# Editing a nanobody against an Actinomycetes NUDIX hydrolase

The target was a NUDIX hydrolase from Actinomycetes.

Target sequence: MSDERLIATVPAAPWLPHGSHAEAWAGHECLVPDPCIIVRLLLVRHTTRGVEFFCVPTPRGLDLPSLPLSAGSAGVSTTEGVSSLASKTLGRADIEHRCVGYIRNVVPEGDADYPHPKPWAHVPVFVPTKGTEPVCEGSWVSLDDARPELQGRHWLPIVEHHLSTFATR

Starting nanobody, numbered sequentially rather than by an antibody scheme: EVQLVESGGGVVQPGGSLRLSCAASGFILSDEVNYWYRQAAGIERELIASINSAGLIAYVDSVKGRFTISRDNSENTMYLQMNSLRAEDTGLYYCATVLFDGEPSSVVWGQGTLVTVSS

A model of the two together, with the target as the first chain:
């Protein structure tokens, strides 16, 4: 059984059409939502100074490893997307992944220029079920060190939720 | 400063071929999700083909086997090869790119290039 719950809302999200909002959902094991427009990976490691997660450089700053999917019925499946992203990020596509959260963009009305599914378009965050190392360029960051740069990222609450499961030790 | 410019449209007979081009400036096409759309008179714009940053390609059923999307990264240009054209393929053809920045709100559209299939 999935255990996701709503953990944040962004009313009038500036990246969405007028009348829209975004939601962040998180859980230990979420049902993979449908349809999806981007997939993300959350890679975690333990160090002597605490828990870190892996970020990649983009022209717009640090982000989680991500792969945009094609829109609509002609698009790339979520499973294909996760495999492709894992190959690029981890050098292997044979590891199972678990959904630990997702962003839901809620667009009840849109104009002809909005390219994604309505009323819902999702961006799930996956964790690998086995430990592995990235093979791509990036940085391991702690929440505390990265927060000033990342606090505007709408996915950050999902990462915070997931990392809180390690603090109970 | 970001721009997409289509070219290659024209008039062809049924069964003919055309190759459309979409040149990008101000950003790198291969970093983004790139689309071809078409719009026939009086109806909404229709997605017909896509290629993402990992090179994964998808088509709608009505063009599978007849149209081929491709991308030349050294020229920052994508193409749509259209074969076995039919009257119902007539319309304005647009390229579009969704700029990936972690938010799905930025779309770059071209101006469109007209394809007319008539005898």
């Amino acid at each position: 059984m999935s255990d996701e719950r709503l953990i944040a809302t962004v009313p009038a999200a500036p990246w969405l059409p007028h009348g829209s909002h975004a939601e962040a959902w998180a859980g230990h094991e979420c049902l993979v939502p449908d349809p999806c427009i981007i997939v993300r990976l959350l890679l975690v490691r333990h160090t002597t100074r605490g828990v870190e997660f892996f970020c990649v450089p983009t022209p717009r700053g640090l982000d989680l490893p991500s792969l945009p999917l094609s829109a609509g019925s002609a698009g790339v499946s979520t499973t294909e997307g996760v495999s492709s992203l894992a190959s690029k990020t981890l050098g292997r596509a044979d590891i199972e992944h678990r959904c630990v959260g997702y962003i839901r963009n809620v667009v009840p009305e849109g104009d002809a220029d909005y390219p994604h599914p309505k009323p819902w378009a999702h961006v799930p965050v996956f964790v690998p079920t086995k430990g592995t190392e990235p093979v791509c360029e990036g940085s391991w960051v702690s929440l505390d060190d990265a927060r000033p740069e990342l606090q505007g990222r709408h996915w950050l609450p999902i990462v915070e939720h997931h990392l809180s499961t390690f603090a109970t030790r | 400063e970001v721009q997409l410019v289509e070219s290659g449209g024209g008039v062809v007979q049924p069964g003919g071929s055309l190759r459309l081009s979409c040149a990008a400036s101000g950003f790198i096409l291969s970093d983004e999700v790139n689309y071809w759309y078409r719009q026939a008179a009086g109806i909404e714009r229709e997605l017909i083909a896509s290629i993402n940053s990992a090179g994964l390609i998808a088509y709608v059923d009505s063009v599978k086997g007849r149209f081929t999307i491709s991308r030349d990264n050294s020229e920052n240009t994508m193409y749509l090869q259209m074969n076995s054209l039919r009257a119902e393929d007539t319309g304005l053809y647009y390229c579009a790119t969704v700029l990936f920045d972690g938010e799905p709100s930025s779309v770059v559209w071209g101006q469109g290039t007209l394809v007319t299939v008539s005898s």

All structures and outcomes below were predicted by a structural model and, though plausible, have not been verified by measurement.

## Variant 1: A58->M

Binder A58, in CDR2, had no assignable contacts because the starting design, the first incumbent, could not be placed reliably on the target. A58->M, when placed in the incumbent, shifted predicted binding unfavorably. The longer side chain produced no dependable pose, and the edit was dropped.

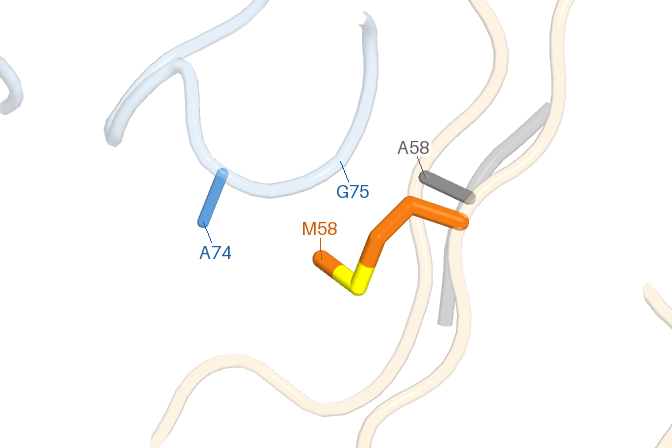
A58->M with target A74 and G75, showing the old side chain in gray, the new one in orange and target residues in blue. Dashes in these pictures mark polar contacts in a single prediction; the description keeps to bonds found in a majority of the models.

## Variant 2: S105->L

Binder S105, in CDR3, likewise had no known partners. The S105->L variant, set against the incumbent, was predicted to be a roughly equivalent binder. Leucine only grazed target R60, probably too lightly to matter, and serine was retained.

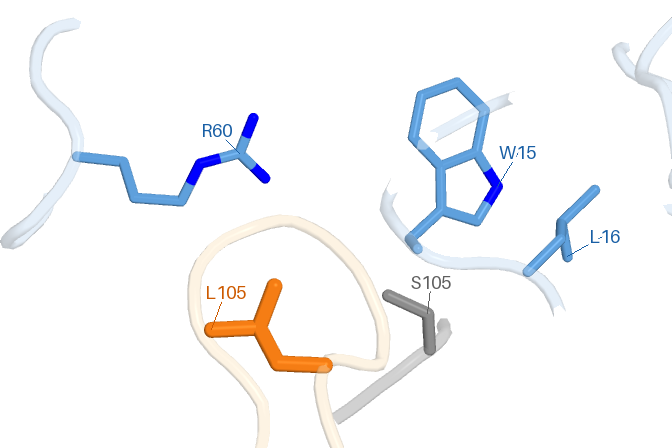
S105->L with target W15, L16 and R60.

## Variant 3: E103->L

This edit replaced a CDR3 glutamate, whose contacts were undefined, with a hydrophobic side chain. Following E103->L, the modelled complex was less stable. The pose remained uncertain, so the cost could not be traced to a contact. Glutamate stayed.

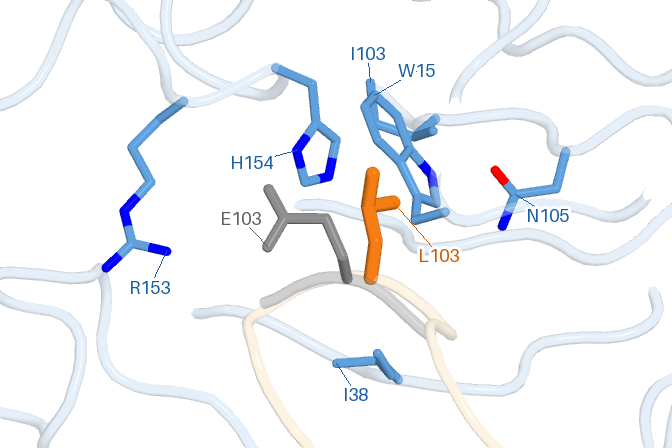
E103->L with target residues including W15, I38, R153 and H154.

## Variant 4: L56->W

Binder L56, in CDR2 and without established contacts, was exchanged for a bulky aromatic residue. Introduced into the incumbent, L56->W weakened predicted binding. No trustworthy arrangement emerged to explain why, and the edit was set aside.

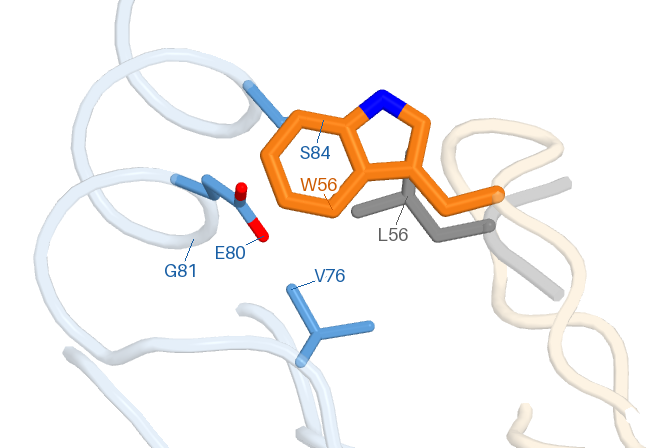
L56->W with target V76, E80, G81 and S84.

## Variant 5: S53->Y

Tyrosine replaced the small CDR2 residue S53, whose partners were unknown. Compared with the incumbent, the S53->Y variant was a weaker binder in the model. The added ring did not settle the nanobody on the target and was not kept.

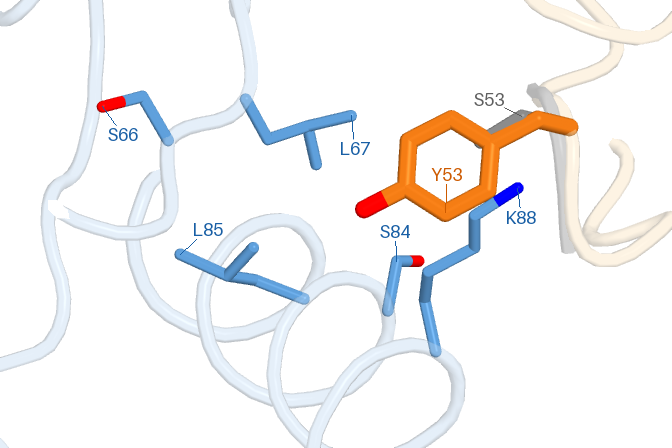
S53->Y with target S66, L67, S84, L85 and K88, the old binder overlaid on the new pose.

## Variant 6: A58->S

This edit added a hydroxyl to CDR2 residue A58, which still had no defined contacts. After A58->S, the complex was computed to be less stable, and its geometry stayed unresolved. Alanine was retained, having outperformed both a long nonpolar replacement and a small polar one.

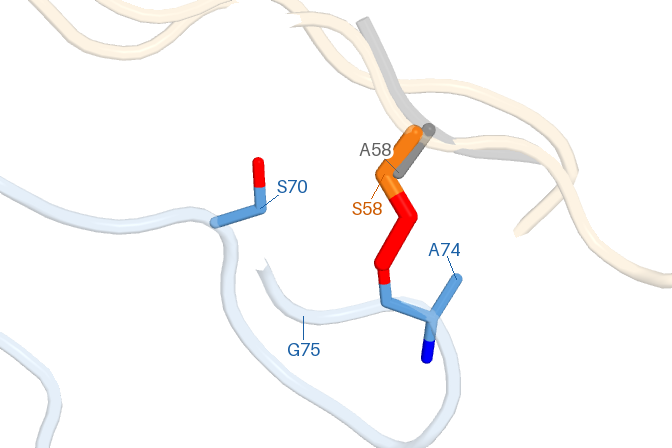
A58->S with target S70, A74 and G75.

## Variant 7: V98->N

Binder V98, in CDR3 and with no assignable partner, became a polar amide of similar size. Placed in the incumbent, V98->N moved predicted binding in the unfavorable direction. There was no reliable pose from which to read a cause, and valine stayed.

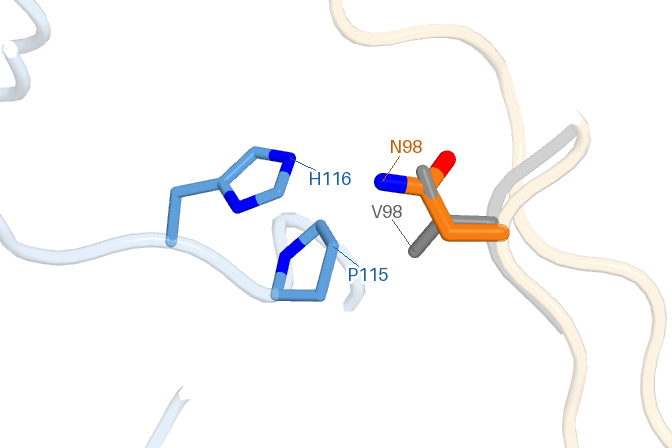
V98->N with target P115 and H116.

## Variant 8: G102->Y

The CDR3 glycine G102, its surroundings uncertain, was replaced by tyrosine. The G102->Y variant was expected to bind more weakly than the incumbent and was discarded. Glycine allows backbone shapes that other residues resist, which may have mattered, but the pose was too doubtful to tell.

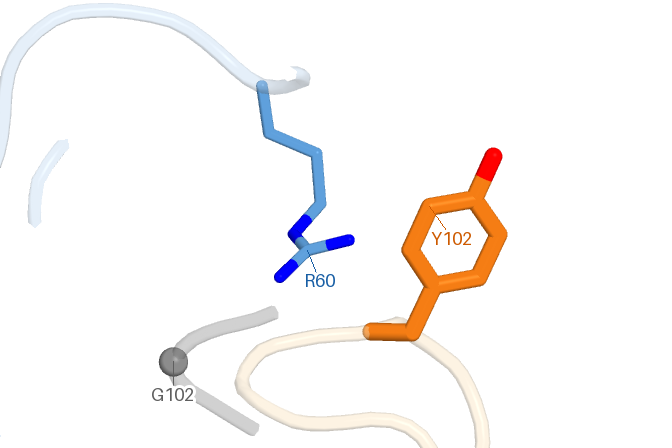
G102->Y with target R60, the old binder superimposed on the new pose.

## Variant 9: F100->L

Binder F100, another CDR3 residue without defined contacts, traded its ring for a smaller aliphatic group. Following F100->L, the predicted complex was less stable. The nanobody again lacked a credible placement, leaving the loss unexplained, and the starting design remained the incumbent.

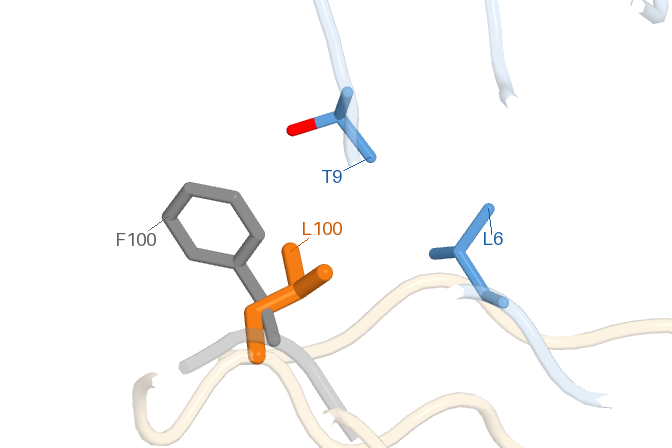
F100->L with target L6 and T9, the old binder laid over the new pose.

## Variant 10: P104->D

Aspartate replaced the CDR3 proline P104, which had no established partners. P104->D, when placed in the incumbent, shifted predicted binding favorably by a large margin.

The nanobody now took a well-defined pose, with D104 resting against target W15 and forming a salt bridge with target R60. These contacts may have anchored CDR3, and removing proline's backbone constraint may also have let the loop fit. This variant became the incumbent.

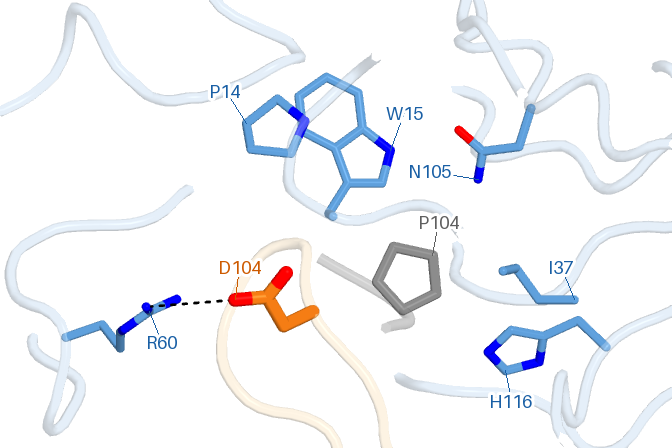
P104->D with target residues including P14, W15, R60 and H116.

## Variant 11: V98->Q

In the incumbent, CDR3 residue V98 lay against target P115. The V98->Q variant, set against that design, was predicted to be a far weaker binder.

The defined pose was lost. A compact hydrophobic side chain probably suited the proline ring better than a polar amide did, consistent with the earlier result for asparagine. Valine was kept.

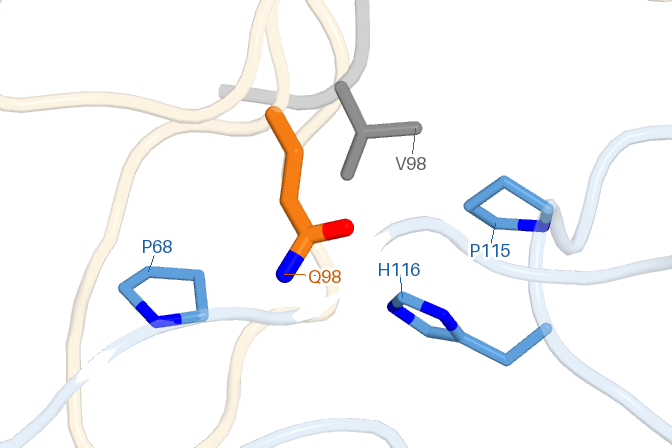
V98->Q with target P68, P115 and H116.

## Variant 12: Y35->R

Binder Y35, in CDR1, packed against target S70. Following Y35->R, the modelled complex was more stable.

R35 made hydrogen bonds to target S70 and the backbone of target P115. Elsewhere, binder A58 gained contact with target V76, while binder V33 lost its packing against target L69 and binder S50 lost its hydrogen bond to target S70. The benefit could have come from the new bonds or from the interface resettling once the ring was gone. Y35->R was carried forward alongside P104->D.

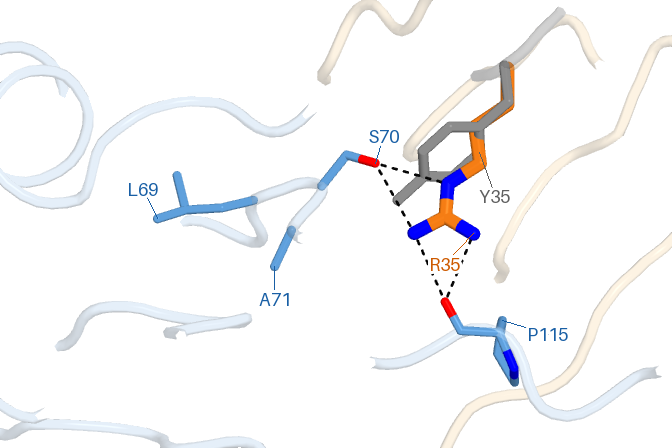
Y35->R with target L69, S70, A71 and P115.

## Variant 13: D104->Y

In this incumbent, CDR3 residue D104 still touched target W15 but no longer showed the salt bridge to target R60. Introducing D104->Y shifted predicted binding favorably.

Y104 packed against target P14, W15 and R60. Proline, tryptophan and arginine all offer broad surfaces to an aromatic ring, so wider packing was the likely advantage. A negative charge was evidently not required here. The new incumbent carried R35 and Y104.

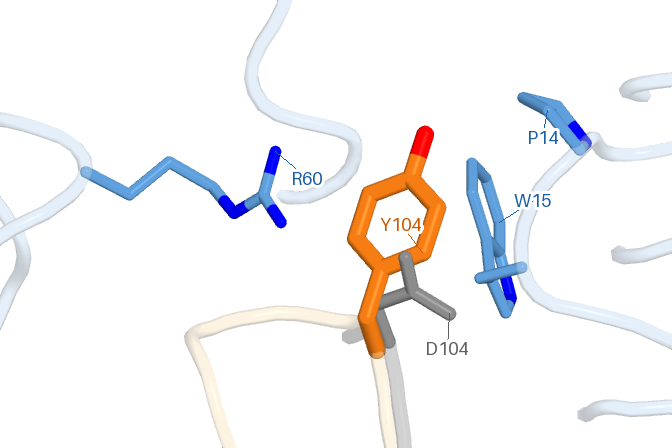
D104->Y with target P14, W15 and R60.

## Variant 14: V33->Y

Binder V33, in CDR1, sat against target P68 and S70. Relative to the incumbent, the V33->Y variant was computed to be a much weaker binder.

Tyrosine hydrogen-bonded to the backbone of target L69, S70 and A71 and packed against L69 and S70. Binder R35 gained packing with target P115 but lost its bond to target S70. Target A74 lost both its contact with binder L47 and its backbone hydrogen bond with binder S50. The larger residue probably made its own contacts by displacing its neighbors, and the edit was rejected.

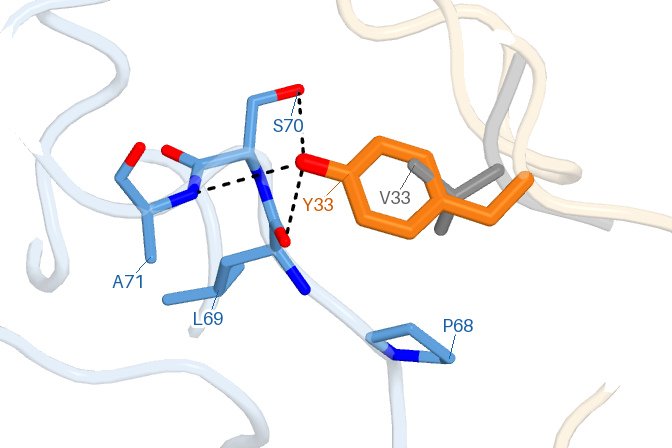
V33->Y with target P68, L69, S70 and A71.

## Variant 15: R35->F

Phenylalanine replaced CDR1 residue R35, which hydrogen-bonded to target S70 and the backbone of target P115. After R35->F, the predicted complex was far less stable.

The nanobody could no longer be placed with confidence. A rigid ring may have fitted poorly beside these polar groups, especially without tyrosine's hydroxyl. Arginine stayed.

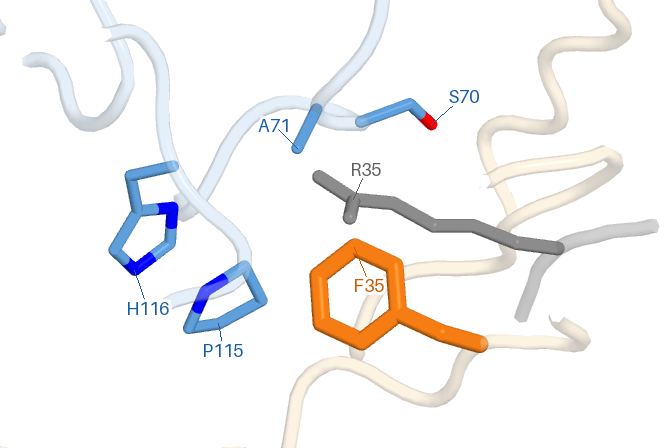
R35->F with target S70, A71, P115 and H116.

## Variant 16: R35->T

The same arginine, bonded to target S70 and the P115 backbone, was exchanged for the short, polar threonine. R35->T, when placed in the incumbent, left predicted binding about where it was.

T35 made no consistent target contact, and binder framework residue W109 lost its hydrogen bond to target D113. Arginine's bonds therefore appeared dispensable. Across tyrosine, arginine, phenylalanine and threonine, the simplest inference was that avoiding an aromatic ring mattered more than making those bonds. The incumbent was unchanged.

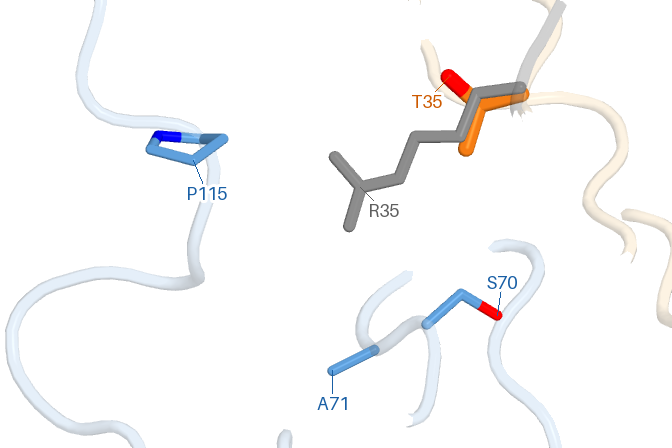
R35->T with target S70, A71 and P115.

## The design with Y35->R and P104->Y

The best design overall carried Y35->R and P104->Y, the latter reached through aspartate. It was predicted to bind far better than the start, with a confidently modelled interface.

Final sequence: EVQLVESGGGVVQPGGSLRLSCAASGFILSDEVNRWYRQAAGIERELIASINSAGLIAYVDSVKGRFTISRDNSENTMYLQMNSLRAEDTGLYYCATVLFDGEYSSVVWGQGTLVTVSS

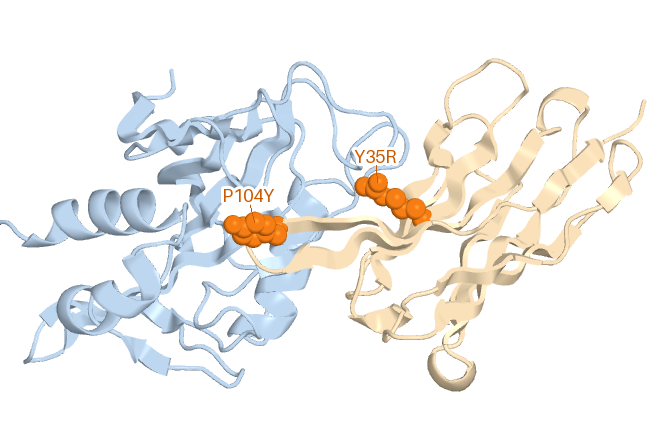
The whole final complex, with the target in pale blue, the binder in pale orange and the side chains changed by Y35->R and P104->Y as orange spheres.

## What the predictions favored

In CDR3, the predictions favored replacing proline at binder position 104, preferably with an aromatic ring against target P14, W15 and R60. They also favored compact, hydrophobic V98 against target P115. In the final model, binder F100 packed against target I38, P68 and H116, while binder D101 and E103 formed salt bridges with target R60 and R153, respectively. These contacts suggested keeping the ring and both acids, although D101 was never edited and the other two were tested only before a pose emerged.

Along target residues 68 to 76, the predictions favored small side chains at binder positions 33 and 58 and a polar, nonaromatic one at 35. Binder L56 added packing against target V76, E80 and S84. Binder L47, S50, N52 and V60 supported this side of the interface but were not varied.

The choices to avoid were amides at binder position 98 and aromatic rings at 33 or 35. With less structural support, the same went for rings at 53, 56 and 102, leucine at 100 or 103, and methionine or serine at 58. Extra hydrogen bonds did not improve predicted binding when they came at the expense of neighboring contacts.